The starting design is a nanobody that sits side-on against its target, a TNase-like domain-containing protein from Sphingomonadaceae, using framework residues as well as all three CDRs. Every structure and binding outcome here is a computed prediction, not a measurement.

Target sequence: MPSTKSPHERAMVANADDILNANFALCDGPVRNNCVVDGDTIWFEGRKIRIADINTPETHEAQCEQERELGVKAKMRLLALLNMGNFSLKNIDRDTDQYDRDLRIIIRGGDSIGEKLVDEGLAEKWQGYRRSWC

Starting nanobody: QVQLQESGGGSVQPGGSLTLSCAASGYTSDNYIFGWFRQAPGKENEGVAAIILRRNVKTYADSVKGRFTISRDNAKDTVYLRMNSLKPEDTAIYYCASFEITGNAAVSELYWGQGTQVTVSS

Predicted complex (target, then binder):
Amino acid sequence: MPSTKSPHERAMVANADDILNANFALCDGPVRNNCVVDGDTIWFEGRKIRIADINTPETHEAQCEQERELGVKAKMRLLALLNMGNFSLKNIDRDTDQYDRDLRIIIRGGDSIGEKLVDEGLAEKWQGYRRSWC
Amino acid sequence: QVQLQESGGGSVQPGGSLTLSCAASGYTSDNYIFGWFRQAPGKENEGVAAIILRRNVKTYADSVKGRFTISRDNAKDTVYLRMNSLKPEDTAIYYCASFEITGNAAVSELYWGQGTQVTVSS
């Protein structure tokens, strides 16, 4: 059996490959070093990173209250996950997007943090289109 | 069901201090995120600080780092926001919010308190 545990809260435990860490904040000023913009966008070591394997609900530009509240949960959950321990960044085939954001998958213990947000209902896997959260 | 009640708001002069309290009830585990948010007149609601209860992991907005401290009193089921070196820009209604970290967050409701006013003016 690959898993015997409830999905209630699976721990993401760092391994030896996970060497990155920072104290992440909520982004709210002009200085952007290590902070979370929303559930799929962060600043890390002064570089803007788009988490390439997911989309999350918007907060600032949400189309309805349901989307905004889901976006708040996704942002806060990502912030919590990043501050819980070490992680690593996985490149994809394309290094940056048209907005000059680094495209990375965030890994802990061999598993994607983005996919954990998907499993928790706070994100969807990137499929080339954006769902409605309303 | 989780219920949240903020207190401790008020008026202070720039440079002053306040401590906000969020009395929480109805949560059945320590697997919650509690956060403080604020909304100033004419502005969108913004995150200020958060704590993950189980792991005591604390986070802050950049604009409040070094001035604000989030903490928890397990004995009283209360989350605090100690605010020092207050500035007029900190004037806002402050809300406590919480949700459970679960394997199905789509069913985890985001609970909000009623808010408490903080006014910083000379």

Numbering runs sequentially along each chain rather than following an antibody scheme. The binder's Ile33, Phe37, Ile52, Phe99 and Leu110 lie along a helical stretch of the target, from Glu69 to Met84. On one side, the CDR3 backbone hydrogen-bonds to target Lys73 and Glu120. On the other, framework residues Tyr60, Asp62 and Ser63 meet the target loop carrying Leu26 and Asp28.

## Variant 1: positions 54, 99 and 101

When Arg54→His, Phe99→Tyr and Ile101→Ser are introduced into the starting design, predicted binding is greatly weakened. Phe99 rests on target Lys73 and Met76, whereas tyrosine keeps Lys73 but trades Met76 for Leu122. Serine replaces Ile101's packing against target Glu9 and Arg77 with a hydrogen bond to Arg77, and position 54 has no stable contact either way. Farther off, binder Ile52 leaves target Met84 and binder Tyr60 loses its backbone bond to target Leu26. Lost nonpolar packing is a plausible cause, though no mutation is isolated.

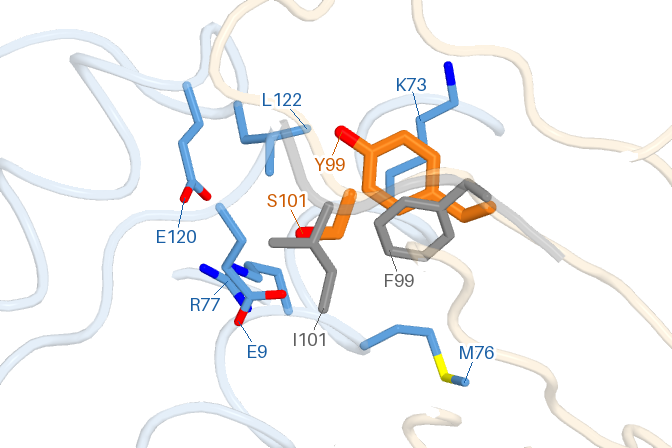
Phe99→Tyr and Ile101→Ser near target Lys73, Met76 and Arg77, with old side chains gray, new ones orange and target residues blue. Only one of the repeated predictions is pictured each time, with dashes for its possible hydrogen bonds; the text counts only contacts that most of the models share.

## Variant 2: position 100

With Glu100→His installed, the nanobody is predicted to be a far inferior binder. Glu100 has no stable target contact, yet the mutant cannot be placed reliably. The contacts don't explain this; perhaps the glutamate helps shape CDR3.

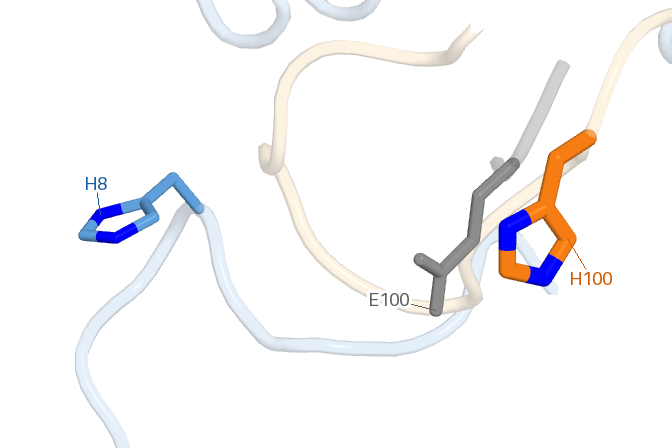
Glu100→His, shown with target His8.

## Variant 3: positions 99, 103 and 106

Honestly, the Phe99→Gln, Gly103→Thr, Ala106→Tyr mutant looks like a large step backward in the prediction, with no dependable binding mode. Glutamine removes the ring covering target Lys73 and Met76. Gly103 only grazes the target and Ala106 bonds to target Glu120 through the backbone, so added bulk at either might also disturb the loop.

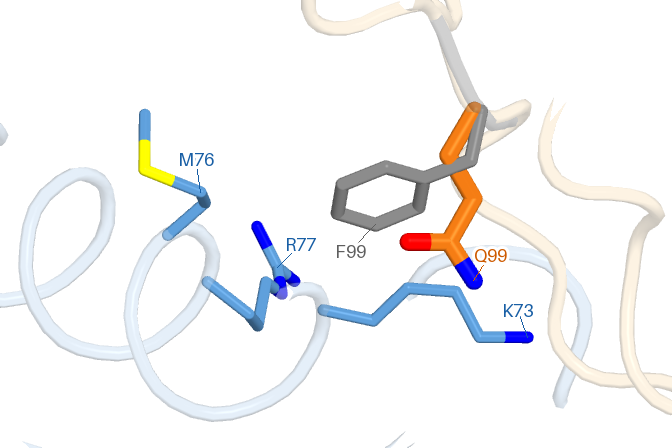
Phe99→Gln beside target Lys73, Met76 and Arg77, with the variant overlaid on the earlier pose.

## Variant 4: position 103

Gly103→Arg is expected to strengthen the complex. Where glycine only brushes target Pro7, Glu9, Asp119 and Glu120, arginine packs against target His8. Its positive charge may also suit this acidic neighborhood, although no salt bridge appears. This becomes the running best.

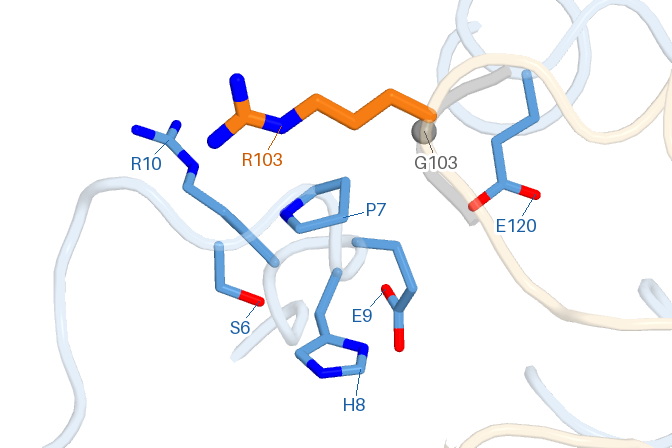
Gly103→Arg among target Pro7, His8, Glu9 and Glu120.

## Variant 5: positions 50, 55 and 99

The predicted effect on affinity of Ala50→Val, Arg55→Lys and Phe99→Asn is strongly detrimental, and no convincing complex forms. Ala50 and Arg55 make only glancing contacts, while Phe99 covers target Lys73 and Met76. Exchanging that ring for a short amide is the obvious suspect, but valine could also crowd the space near target Met76.

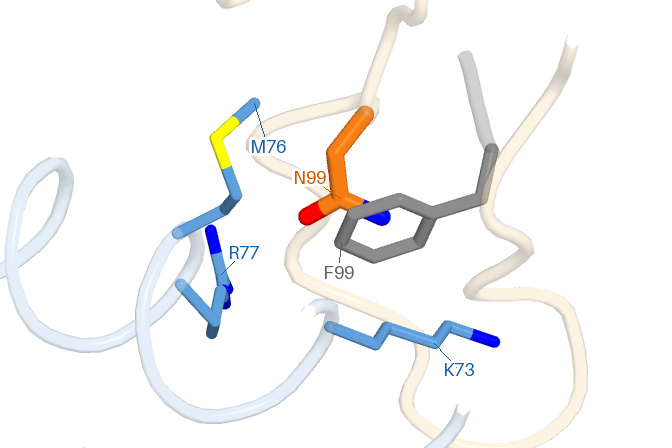
Phe99→Asn with target Lys73, Met76 and Arg77.

## Variant 6: positions 52, 59 and 108

Carrying Ile52→Asp, Thr59→Phe and Ser108→Glu, the binder is predicted to fall far short of the running best, and its placement becomes uncertain. Ile52 lies on target Ala80 and Met84, a nonpolar patch probably ill suited to a carboxylate. Thr59 fits against target Leu79 and Asn83, and Ser108's backbone bonds to target Lys73, so any of the mutations could contribute.

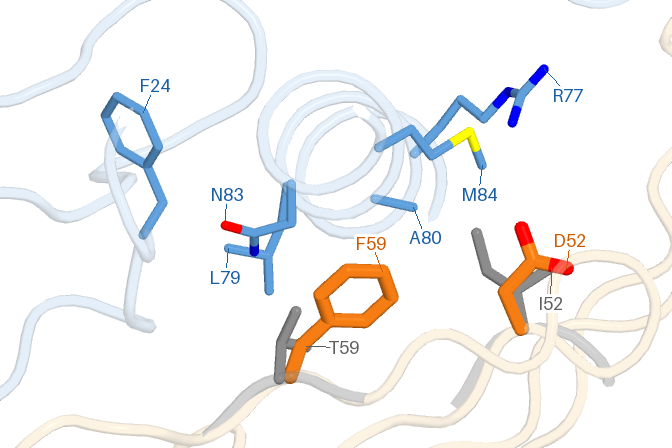
Thr59→Phe and Ile52→Asp superposed on the earlier pose, near target Leu79, Ala80, Asn83 and Met84.

## Variant 7: positions 52 and 107

When Ile52→Leu and Val107→Asp are introduced into the running best, predicted binding improves. Leucine keeps the packing on target Ala80 and Met84, and position 107 has no persistent contact before or after. The gains appear elsewhere: binder Ile33 packs against target Met76, binder Val57 reaches target Asn83, and binder Asp62 makes a backbone bond with target Leu26. This suggests a subtle reseating, which either mutation could cause. Both are carried forward.

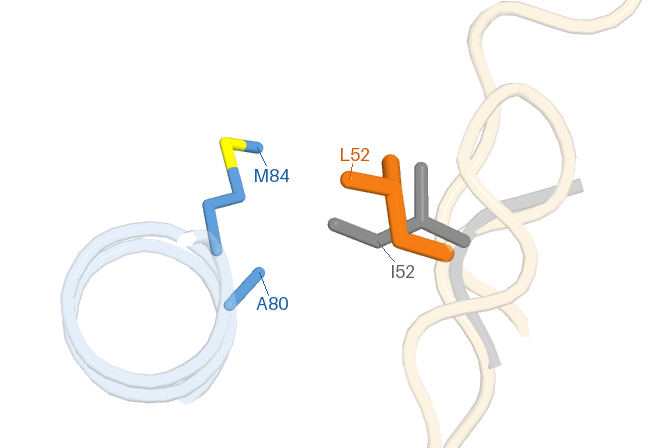
Ile52→Leu beside target Ala80 and Met84.

## Variant 8: positions 54, 99 and 102

With Arg54→Thr, Phe99→Arg and Thr102→Ser installed, the nanobody is expected to be a much poorer binder, and it finds no reliable orientation. Arg54 and Thr102 merely skim the target. Arginine at 99 would bring a positive charge to where the ring meets target Lys73 and Met76, a likely mismatch, though it isn't tested alone.

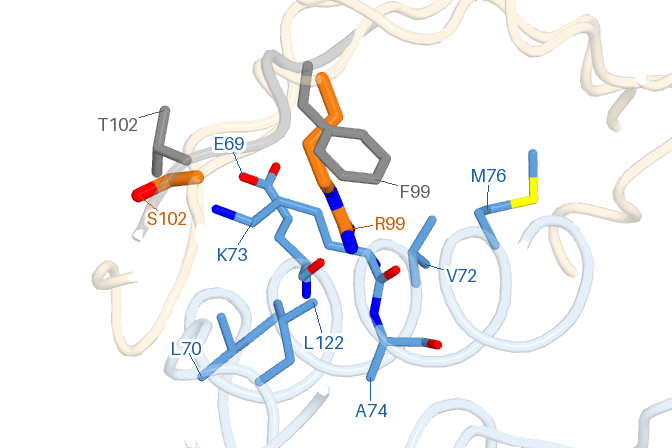
Phe99→Arg and Thr102→Ser overlaid on the earlier pose, with target Lys73, Met76 and Leu122.

## Variant 9: position 106

The Ala106→Gly mutant looks like a wash for predicted binding. In the running best, Ala106 no longer holds a steady contact. Glycine makes backbone hydrogen bonds to target Lys73 and Glu120, and binder Trp112 gains one to target Glu69. Extra flexibility may offset these gains, and the mutation is set aside.

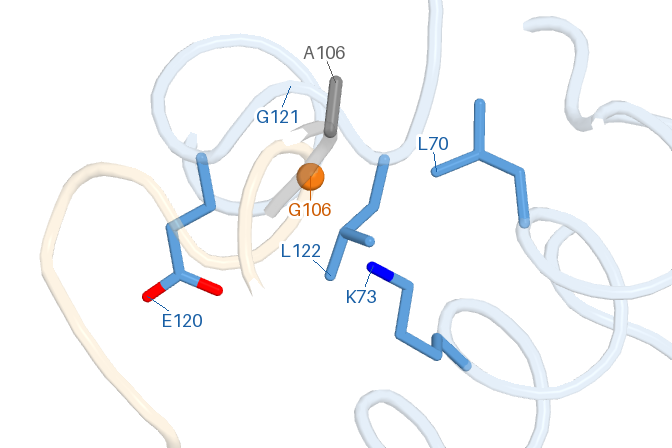
Ala106→Gly near target Lys73, Glu120 and Gly121.

## Variant 10: position 33

Ile33→Gln is expected to weaken the complex severely. This CDR1 isoleucine packs against target Met76 and Arg77, and glutamine retains only Met76. The site seems to need a branched hydrocarbon surface that a polar amide cannot supply.

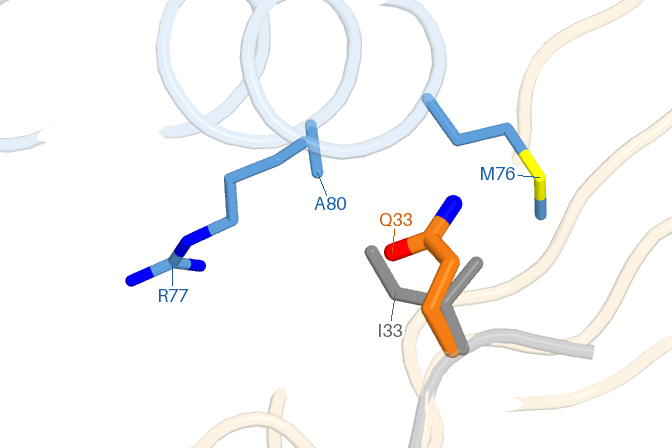
Ile33→Gln with target Met76, Arg77 and Ala80.

## Variant 11: positions 54, 101 and 106

The computed effect on affinity of Arg54→Ser, Ile101→Val and Ala106→Gly is beneficial. Valine preserves the packing on target Arg77, and position 54 stays peripheral, grazing target His8 instead of Glu9. Glycine again bonds to target Lys73 and Glu120, and binder Trp112 to target Glu69, although binder Leu52 loses target Met84. Since glycine alone is neutral, the gain presumably involves the other mutations or the combination. All three join the running best.

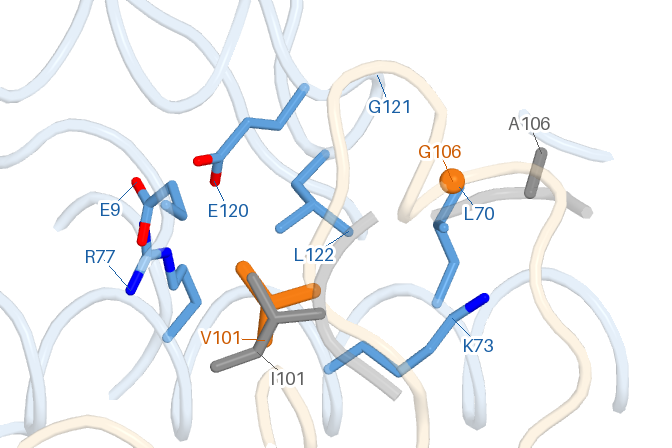
Ala106→Gly and Ile101→Val near target Lys73, Arg77 and Glu120.

## Variant 12: positions 55 and 105

With Arg55→Tyr and Ala105→Leu, the binder is predicted to underperform the running best. Both side chains touch more of the target: tyrosine adds Lys5, Glu9 and Met84 to Ala11, and leucine adds packing on Arg77 and Glu120. But binder Val101 loses target Arg77, and the bonds from binder Gly106 and Trp112 to target Lys73 and Glu69, respectively, disappear. The new contacts seem to come at their neighbors' expense.

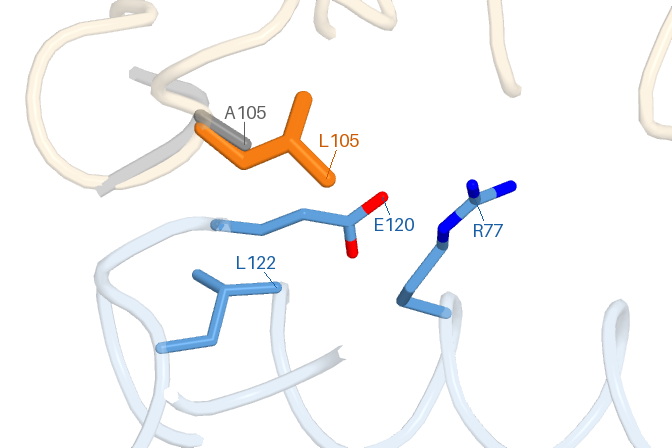
Ala105→Leu among target Arg77, Glu120 and Leu122.

## Variant 13: positions 27, 29 and 110

When Tyr27→Gln, Ser29→Pro and Leu110→Gly are introduced, predicted binding drops sharply, leaving no well-defined complex. Glycine deletes the side chain lying across target Glu69, Val72 and Lys73, probably a costly loss. Tyr27 and Ser29 have no stable target contacts, but replacing them could distort CDR1.

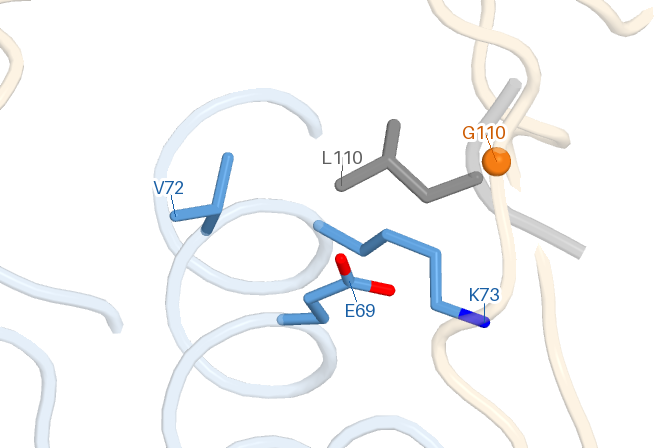
Leu110→Gly superposed on the earlier pose, beside target Glu69, Val72 and Lys73.

## Variant 14: positions 28, 103 and 104

With Thr28→Val, Arg103→Lys and Asn104→Gln installed, the nanobody is predicted to be a roughly equivalent binder. Position 28 still makes no lasting contact, while 103 and 104 still brush the target around Glu120. Conservative changes appear tolerated at this edge, and the running best stands.

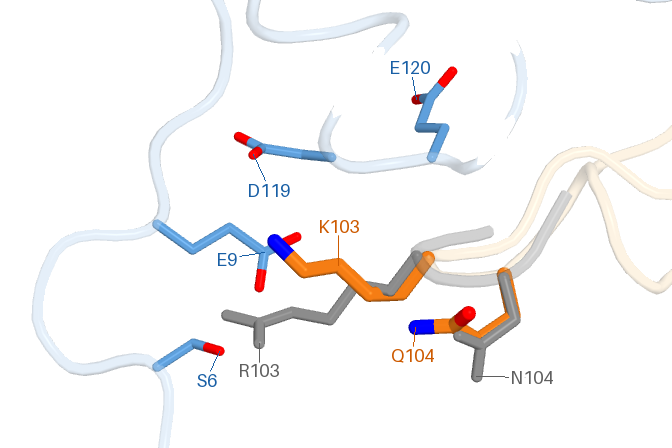
Arg103→Lys and Asn104→Gln near target Glu9, Asp119 and Glu120.

## Variant 15: positions 27, 105 and 106

The Tyr27→Leu, Ala105→Ile, Gly106→Leu mutant looks about level with the running best in predicted binding. The loop's backbone bonds survive, isoleucine adds packing on target Lys73, Arg77 and Glu120, and Leu106 reaches target Leu70 and Gly121. Position 27 remains uninvolved. Binder Val57 and Val101, however, lose target Ala80 and Arg77, respectively, which may cancel the gains. These mutations are not kept.

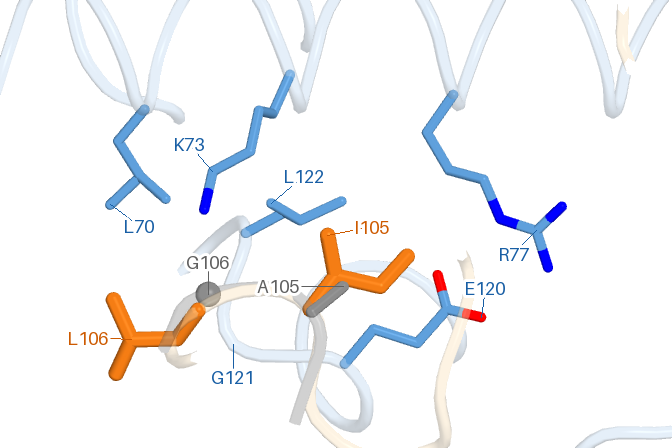
Ala105→Ile and Gly106→Leu with target Leu70, Lys73, Arg77 and Glu120.

## The overall best and what the target favors

Variant 11 is the overall best, predicted to bind far better than the start through a confidently modelled interface. It carries Ile52→Leu, Arg54→Ser, Ile101→Val, Gly103→Arg, Ala106→Gly and Val107→Asp.

Final nanobody: QVQLQESGGGSVQPGGSLTLSCAASGYTSDNYIFGWFRQAPGKENEGVAAILLSRNVKTYADSVKGRFTISRDNAKDTVYLRMNSLKPEDTAIYYCASFEVTRNAGDSELYWGQGTQVTVSS

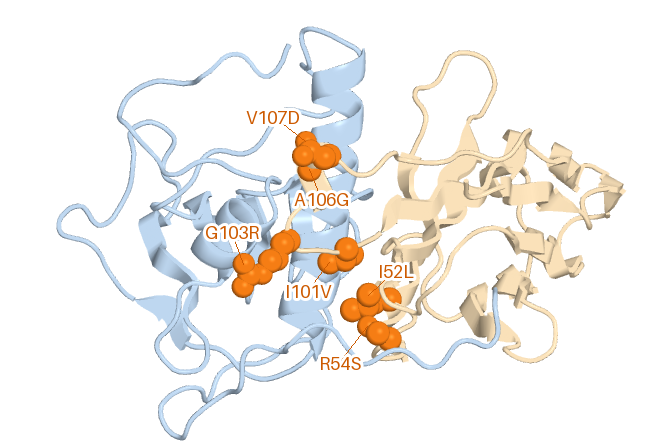
The final complex, with the target pale blue, the binder pale orange and side chains that differ from the start as orange spheres.

The predictions favor nonpolar cover over the target's helical face, especially around Lys73, Met76 and Arg77. The binder supplies it with aromatic rings at 37 and 99 and aliphatic side chains at 33, 52, 57, 101 and 110. Ile33 has the cleanest evidence; every variant replacing Phe99 fares far worse, but always alongside other mutations.

Around that core, the modelled interface relies largely on backbone hydrogen bonds, from binder 105, 106 and 108 to target Lys73 and Glu120, and from binder 60, 62 and 63 to target Leu26 and Asp28. A long, basic side chain is favored at binder 103, and Glu100 is best retained despite its lack of steady contact. The predictions argue against making the core polar or charged, or stripping it to glycine. They also give no reason to add bulk at binder 55, 105 or 106, where new contacts arrive together with the loss of existing ones.